# Antibody Fv variants against acyl carrier protein

The target is acyl carrier protein from Lactococcus lactis subsp. cremoris.

Target sequence: MAVFEKVQDIIVDELGKEKEEVTLETSFEELDADSLDLFQIINDIEDEFDVEVDTEADMKTVADLVKYVENNK

Starting Fv, numbered sequentially along each chain: VH: QITLKESGPTLVKPTQTLTLTCTVSGFSLTEYGVHWIRQPPGKALEWLGVITEKGRTYYNAAFMSRLTITKDNSKNQVVLTMNNMDPVDTATYYCARVEGKDMSFAYWGQGTLVTVSS VL: DIQMTQSPSSLSASVGDRVTITCKASQDILKFLAWYQQKPGKAPKLLIYDATSRATGVPDRFSGSGYGTDFTFTISSLQPEDIATYFCQQFNGTSFTFGQGTKLEIK

Folding the sequences together gives this model.
């Protein structure tokens, strides 16, 4: 499964959204995610991909997160 | 300067409802959530819950049946309400804020001791 | 819920000693562990976050290590002002859990 599709599944599961709402261009603000939601997504990403996500990194969109994972896995 | 300060009664009788207010300064409640944490005398800290910047609440399962957290963004106030108090609920109650995405508590109020006794 | 078991529960050491405190989580919490110092009558002070990162203004003698379930907090050279109780804290989900604390005294 490609990185985007796994990231999309995590976001859908954590936020209770539809897959169609979560694209590379989608922002976490558009998804109405709060800081606790984002932490849970980051935690699931670290577990899924065995990467360390810098908690101080400024990631605003799904693409930002996917690129981070691709560069650090 | 980021500050949080707890206020409310220091003595509560069993079965009564506790209401505590956390007044914040130096940040907006629309940018950061506020957590409530308590510490019974000589015991470990216990996380009670949070109201996030978007107004969502998350509660510790052990307390969720008795616990309500609300806020007023314009007054910089977060309110903890805890029903049916018991002597075992005697503790110092803190409000706290995380620094960033790491979910560690960098900012704490001074705490207020609440005693529950007849 | 994730349980945090901290050891020792109390510790007495001399100025200049190396002090080590451990926390064990009942489940994998990755790196998401913090360490706090609490002096009597005061709120906790954050020392370490993400297992190894020092909070702003925290002296170099304080350090943390570990990943997963086993975490260590170290004071490399104990100072008189380090008399306090030390707690670990985790968040790897929907709730926060604290260790029971280690009371540190200077002999």
């Amino acid at each position: 499964m490609a990185v985007f599709e796994k990231v999309q599944d995590i976001i859908v599961d954590e936020l209770g959204k539809e897959k169609e709402e979560v694209t590379l261009e989608t922002s976490f603000e558009e998804l109405d995610a709060d800081s606790l939601d984002l932490f849970q997504i980051i935690n699931d990403i670290e577990d899924e991909f065995d990467v360390e996500v810098d908690t101080e990194a400024d990631m605003k969109t799904v693409a930002d997160l996917v690129k981070y994972v691709e560069n650090n896995k | 300067q980021i500050t949080l300060k707890e206020s409310g009664p220091t003595l509560v009788k069993p079965t009564q409802t506790l209401t505590l207010t956390c007044t914040v300064s130096g940040f907006s409640l629309t940018e950061y959530g506020v957590h409530w944490i308590r510490q019974p005398p000589g015991k470990a800290l216990e996380w009670l819950g949070v109201i996030t910047e978007k107004g969502r609440t998350y509660y510790n399962a052990a307390f969720m049946s008795r616990l309500t957290i609300t806020k007023d963004n314009s007054k910089n106030q977060v309110v903890l309400t805890m029903n049916n108090m018991d002597p075992v609920d005697t503790a110092t109650y803190y409000c706290a804020r995380v620094e960033g995405k790491d979910m560690s508590f960098a900012y704490w109020g001074q705490g207020t001791l609440v005693t529950v006794s007849s | 819920d994730i349980q945090m078991t901290q050891s020792p529960s109390s510790l007495s050491a001399s100025v200049g000693d190396r002090v080590t405190i451990t926390c064990k989580a009942s489940q994998d919490i990755l790196k998401f562990l913090a360490w706090y110092q609490q002096k009597p009558g005061k709120a906790p002070k954050l020392l370490i976050y993400d297992a190894t990162s020092r909070a702003t203004g925290v002296p170099d003698r304080f350090s943390g290590s570990g990943y997963g379930t086993d975490f260590t907090f170290t004071i490399s050279s104990l100072q008189p002002e380090d008399i306090a109780t030390y707690f670990c804290q985790q968040f790897n989900g929907t709730s926060f859990t604290f260790g029971q604390g280690t009371k540190l005294e200077i002999k």

All structures and effects on binding here are a prediction model's best guesses, not measurements.

## 1. Heavy-chain Glu53 to Pro, light-chain Tyr49 to Phe

Heavy-chain Glu53 rests against target Asp34 and hydrogen-bonds to both backbone and side chain of target Ser35. Light-chain Tyr49, in the framework, hydrogen-bonds to target Glu56. Under this variant, interaction with the target is predicted to be strongly disfavoured.

No reliable pose emerges. Neither new side chain can form those hydrogen bonds, though their individual costs are unknown. The starting design remains the parent sequence.

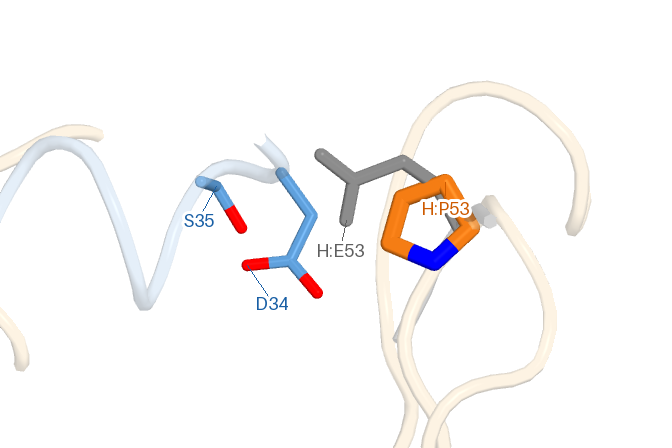
Heavy-chain Glu53 to Pro, overlaid on the parent pose near target Asp34 and Ser35, with the old side chain gray, the new one orange and target residues blue. The close-ups each come from a single predicted structure, whose polar contacts are dashed; a bond that most other predictions lack is treated as absent in the text.

## 2. Light-chain Phe32 to Tyr

Light-chain Phe32, in CDR-L1, lies against the helical target residues Phe39, Asn43 and Glu46. The edit improves predicted binding.

Tyrosine keeps that packing and adds a hydrogen bond to target Glu46. Its hydroxyl probably supplies a donor that the carboxylate could not find in phenylalanine. This becomes the parent sequence.

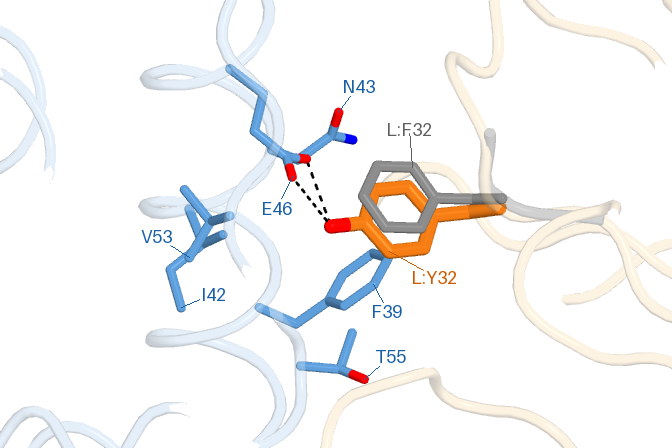
Light-chain Phe32 to Tyr beside target Phe39, Asn43 and Glu46.

## 3. Light-chain Tyr32 to Met

Light-chain Tyr32 contacts target Phe39 and Asn43 and hydrogen-bonds to Glu46. With methionine, modelled binding is worse.

Only the contact with target Phe39 survives, and light-chain Lys31 stops packing against target Glu52. A flexible thioether seems a poor substitute for a rigid ring and hydroxyl. Tyrosine stays.

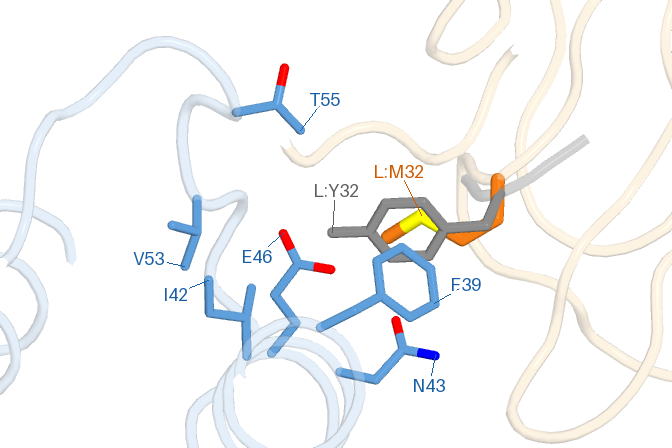
Light-chain Tyr32 to Met beside target Phe39, Asn43 and Glu46.

## 4. Heavy-chain Glu53 to Lys and Lys101 to Leu

Heavy-chain Glu53, in CDR-H2, engages target Asp34 and Ser35. Heavy-chain Lys101, in CDR-H3, touches target Thr55 and hydrogen-bonds to the Ala57 backbone. Under this variant, interaction is expected to be strongly disfavoured.

There is no trustworthy pose, and neither edit is kept. Both variants replacing heavy-chain Glu53 fare badly, suggesting that its hydrogen bonds matter, but each carries a second edit.

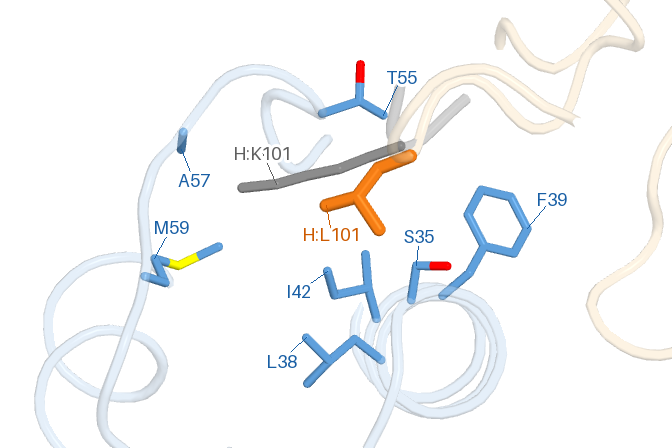
Heavy-chain Lys101 to Leu with target Phe39, Thr55 and Ala57.

## 5. Light-chain Lys31 to Ser

Light-chain Lys31, in CDR-L1, forms salt bridges with target Glu46 and Glu52 and hydrogen-bonds to the Val53 backbone. The edit weakens predicted binding.

Serine makes no lasting contact, and light-chain Asp50 loses its hydrogen bond to target Thr55. Reaching this acidic patch probably takes a long, positive side chain. Lysine stays.

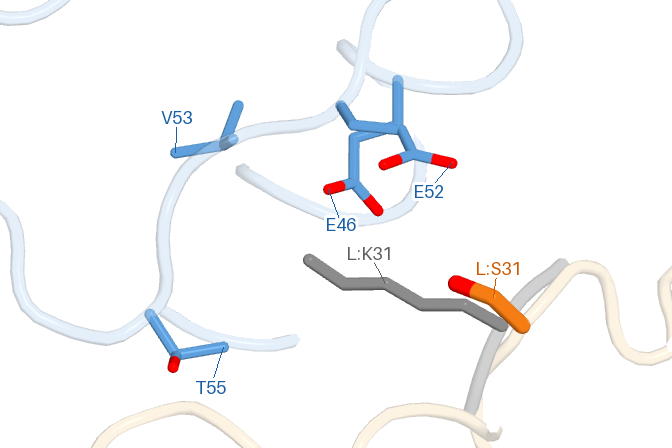
Light-chain Lys31 to Ser near target Glu46, Glu52 and Val53.

## 6. Light-chain Asn92 to Glu

Light-chain Asn92, in CDR-L3, only grazes target Gln40 and Asn43. With glutamate, computed binding is essentially unaffected.

The new carboxylate sits near the similarly charged target Asp47. Light-chain Thr94 gains contact with target Gln40, while heavy-chain Met103 loses target Ser35 and light-chain Phe91 loses target Leu36. These shifts may be minor or may offset each other. The edit is dropped.

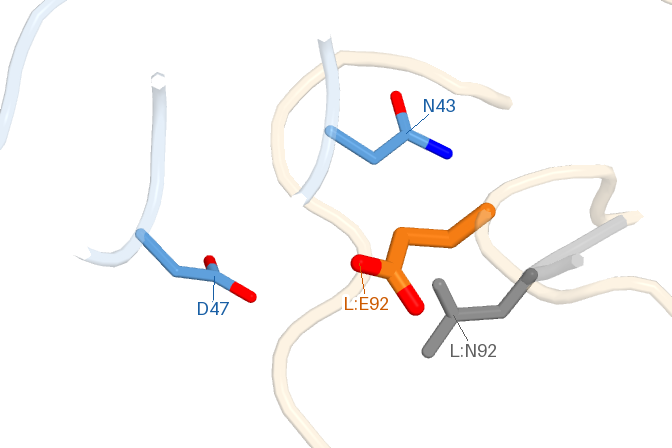
Light-chain Asn92 to Glu near target Asn43 and Asp47.

## 7. Light-chain Tyr32 to Ile

Light-chain Tyr32 spans target Phe39, Asn43 and Glu46. Under the isoleucine variant, interaction is predicted to be disfavoured.

Isoleucine touches the first two but misses target Glu46. Hydrogen bonds to target Val53 and Thr55 also disappear, as does heavy-chain Met103's contact with target Ser35. As with methionine, hydrophobicity alone appears insufficient, and tyrosine stays.

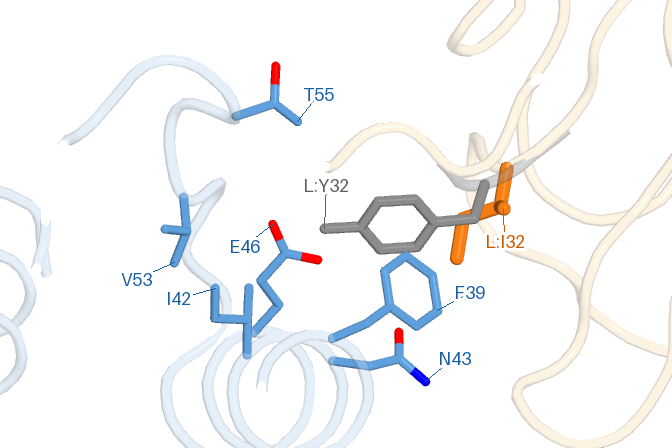
Light-chain Tyr32 to Ile beside target Phe39, Asn43 and Glu46.

## 8. Heavy-chain Asp102 to Ile, light-chain Gly93 to Ala

Heavy-chain Asp102, in CDR-H3, rests on target Thr55, while light-chain Gly93, in CDR-L3, brushes target Phe39 and Gln40. Together the edits improve modelled binding.

Isoleucine still touches target Thr55, and alanine's backbone hydrogen-bonds to target Gln40. That bond could help, as could removing a negative charge facing an acidic protein, but the effects cannot be separated. Both edits enter the parent sequence.

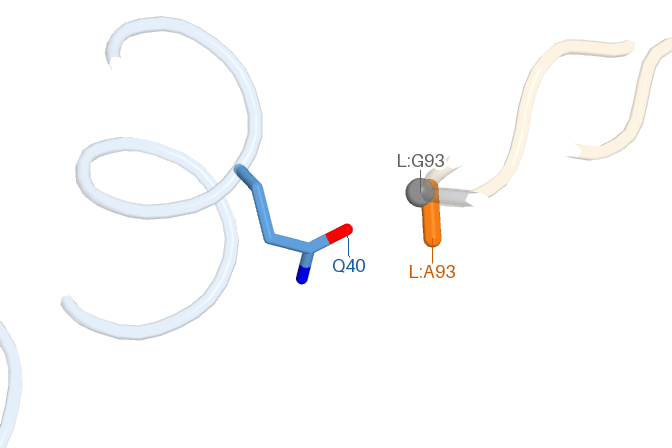
Light-chain Gly93 to Ala next to target Gln40.

## 9. Light-chain Leu30 to Lys

Light-chain Leu30, in CDR-L1, currently leans on target Glu46. With lysine, predicted binding is better.

Lysine preserves that contact, forms salt bridges with target Glu46 and Asp47, and hydrogen-bonds to the backbone and side chain of target Asn43. Its methylenes plausibly stand in for leucine while its amine complements the acidic helix. The edit is carried forward.

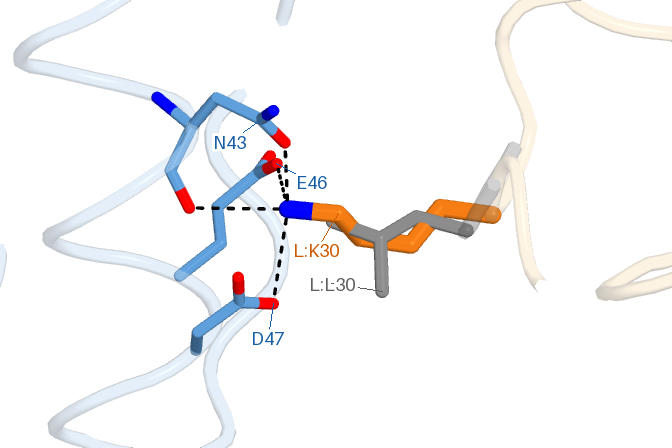
Light-chain Leu30 to Lys near target Asn43, Glu46 and Asp47.

## 10. Heavy-chain Arg56 to Tyr, light-chain Lys31 to Thr

Heavy-chain Arg56, in CDR-H2, forms salt bridges with target Asp32, Asp34 and Asp37. Light-chain Lys31 now pairs with target Glu52 and hydrogen-bonds to Val53 and Thr55. Under this variant, interaction is expected to be disfavoured.

Tyrosine touches target Asp32 and Asp34, hydrogen-bonding to the former, while threonine finds no stable partner. Losing positive charge at two acidic patches is the likely cost. Neither edit is kept.

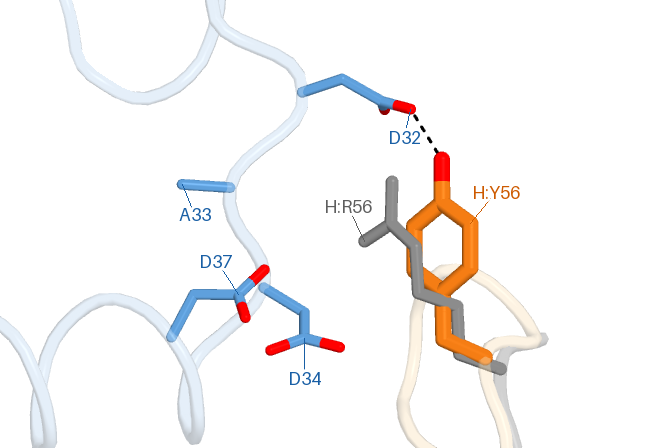
Heavy-chain Arg56 to Tyr near target Asp32, Asp34 and Asp37.

## 11. Light-chain Ala93 to Ser

In the current parent sequence, light-chain Ala93 sits against target Gln40. The edit has no appreciable effect on predicted binding.

Serine hydrogen-bonds to the same glutamine, perhaps gaining little over bonding with water. Alanine stays.

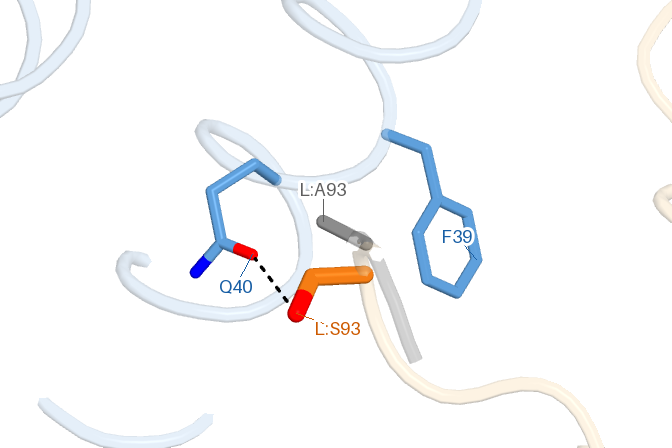
Light-chain Ala93 to Ser beside target Phe39 and Gln40.

## 12. Heavy-chain Gly55 to Ser, light-chain Lys31 to Ser and Ser95 to Leu

Heavy-chain Gly55 (CDR-H2) and light-chain Ser95 (CDR-L3) have no persistent target contacts, whereas light-chain Lys31 engages target Glu52, Val53 and Thr55. Under these edits, modelled binding is worse.

None of the replacements holds a contact, and light-chain Tyr32 stops packing against target Glu46. Losing the lysine is the likeliest cause, since that alone hurts in variant 5. The parent sequence stands.

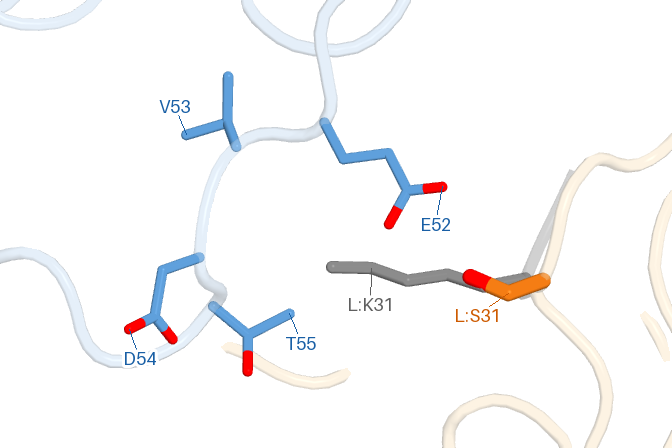
Light-chain Lys31 to Ser near target Glu52, Val53 and Thr55.

## 13. Light-chain Tyr32 to Trp and Phe91 to Ile

Light-chain Tyr32 contacts target Phe39 and Glu46, and light-chain Phe91, in CDR-L3, covers target Leu36 and Phe39. Under this variant, interaction is predicted to be disfavoured.

Tryptophan retains tyrosine's contacts and adds a hydrogen bond to target Asn43, but isoleucine scarcely reaches target Phe39. Heavy-chain Lys101 also loses its bond to target Ala57, and heavy-chain Met103 its contact with target Ser35. Poorer hydrophobic coverage may be responsible, though tryptophan's bulk could contribute. Both edits are dropped.

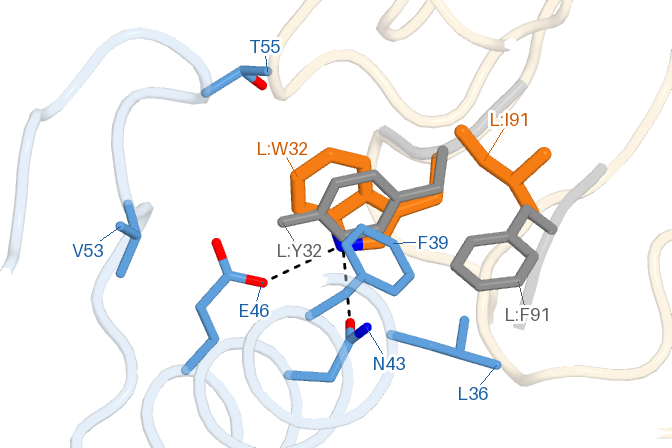
Light-chain Tyr32 to Trp and Phe91 to Ile with target Leu36, Phe39, Asn43 and Glu46.

## 14. Light-chain Tyr32 to Met

This repeats variant 3 in the newer parent sequence, where light-chain Tyr32 touches target Phe39 and hydrogen-bonds to Glu46. The edit greatly weakens computed binding.

Methionine contacts target Phe39 and Asn43 but not Glu46. Light-chain Lys31 and Asp50 lose their hydrogen bonds to target Val53 and Thr55, respectively, so the ring may also help position its neighbours. Tyrosine stays.

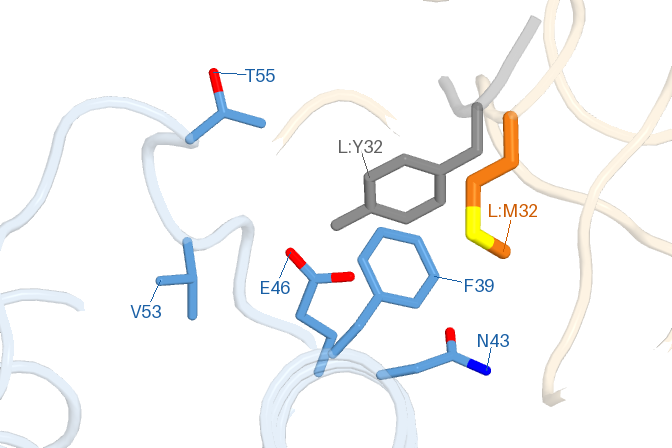
Light-chain Tyr32 to Met with target Phe39, Glu46, Val53 and Thr55.

## 15. Heavy-chain Ile102 to His, light-chain Lys30 to Asn

Heavy-chain Ile102 rests on target Thr55, and light-chain Lys30 engages target Asn43, Glu46 and Asp47. Under these edits, predicted binding is worse.

Histidine only skims target Thr55 and Glu56, while asparagine offers just a hydrogen bond to target Glu46. Given variant 9, the lost salt bridges probably matter, although histidine's share is unknown. Neither edit is kept.

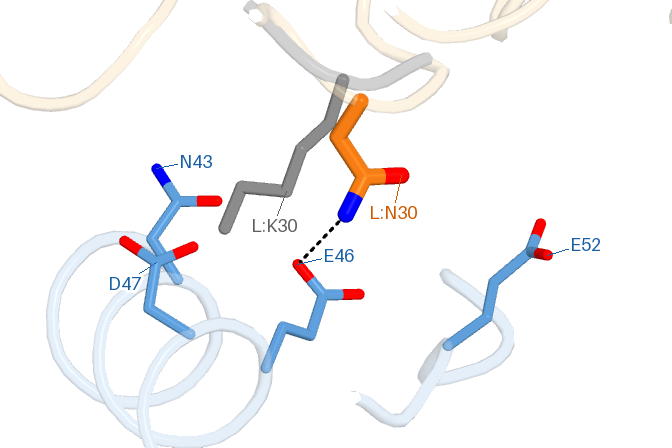
Light-chain Lys30 to Asn near target Asn43, Glu46 and Asp47.

## 16. Heavy-chain Tyr58 to Arg and Ile102 to Ala, light-chain Ala93 to Gly

Heavy-chain Tyr58, in CDR-H2, lies against target Leu36. Heavy-chain Ile102 touches target Thr55, and light-chain Ala93 touches target Gln40. Under this variant, interaction is expected to be favoured.

Arginine keeps the contact with target Leu36 and adds a salt bridge to Asp37, while alanine and glycine make only glancing contacts. The salt bridge is a plausible explanation, but no variant isolates it. All three edits enter the parent sequence.

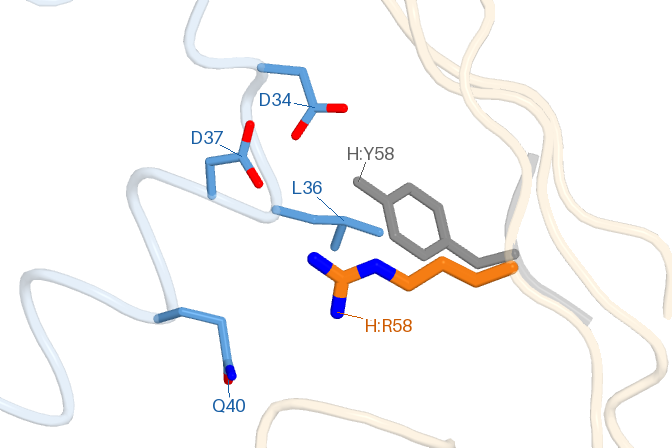
Heavy-chain Tyr58 to Arg near target Leu36 and Asp37.

## 17. Heavy-chain Met103 to Gln, light-chain Thr94 to Asn

Heavy-chain Met103, in CDR-H3, covers target Leu36 and Phe39, while light-chain Thr94, in CDR-L3, grazes target Gln40. The edits leave predicted binding about the same.

Both replacements reproduce the old contacts, glutamine perhaps because its length resembles methionine's. The parent sequence is unchanged.

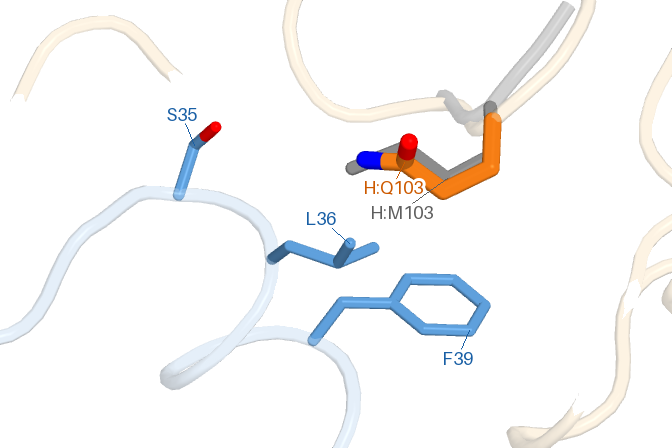
Heavy-chain Met103 to Gln beside target Ser35, Leu36 and Phe39.

## The resulting design

Variant 16 is the best overall, with a confidently modelled interface and far better predicted binding than the start. It carries heavy-chain Tyr58 to Arg and Asp102 to Ala, plus light-chain Leu30 to Lys and Phe32 to Tyr.

Final sequence: VH: QITLKESGPTLVKPTQTLTLTCTVSGFSLTEYGVHWIRQPPGKALEWLGVITEKGRTRYNAAFMSRLTITKDNSKNQVVLTMNNMDPVDTATYYCARVEGKAMSFAYWGQGTLVTVSS VL: DIQMTQSPSSLSASVGDRVTITCKASQDIKKYLAWYQQKPGKAPKLLIYDATSRATGVPDRFSGSGYGTDFTFTISSLQPEDIATYFCQQFNGTSFTFGQGTKLEIK

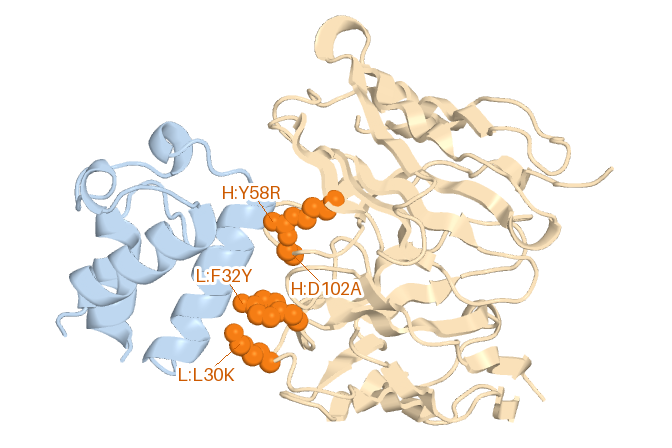
The final complex, with the target pale blue, the binder pale orange and side chains differing from the start as orange spheres.

## What this target wants

The predictions favour long, positive side chains facing the target's acidic patches. Light-chain Lys30 and Lys31 serve target Glu46, Asp47 and Glu52, while heavy-chain Lys54 (never varied), Arg56 and Arg58 meet target Glu29, Asp32, Asp34 and Asp37. Heavy-chain Glu53 looks like an acid worth keeping, as a hydrogen-bond acceptor for target Ser35.

Between the patches, they favour light-chain Tyr32, with its ring on target Phe39 and hydroxyl at Glu46, and coverage of target Leu36 and Phe39 by light-chain Phe91 and heavy-chain Met103, where glutamine also seems tolerated. Light-chain positions 92 to 94 appear permissive.

On these predictions, avoid aliphatic residues at light-chain 32 and short, neutral ones at light-chain 31. Combined edits also argue, less directly, against replacing heavy-chain Glu53, neutralising heavy-chain Arg56 or light-chain Lys30, or shrinking light-chain Phe91.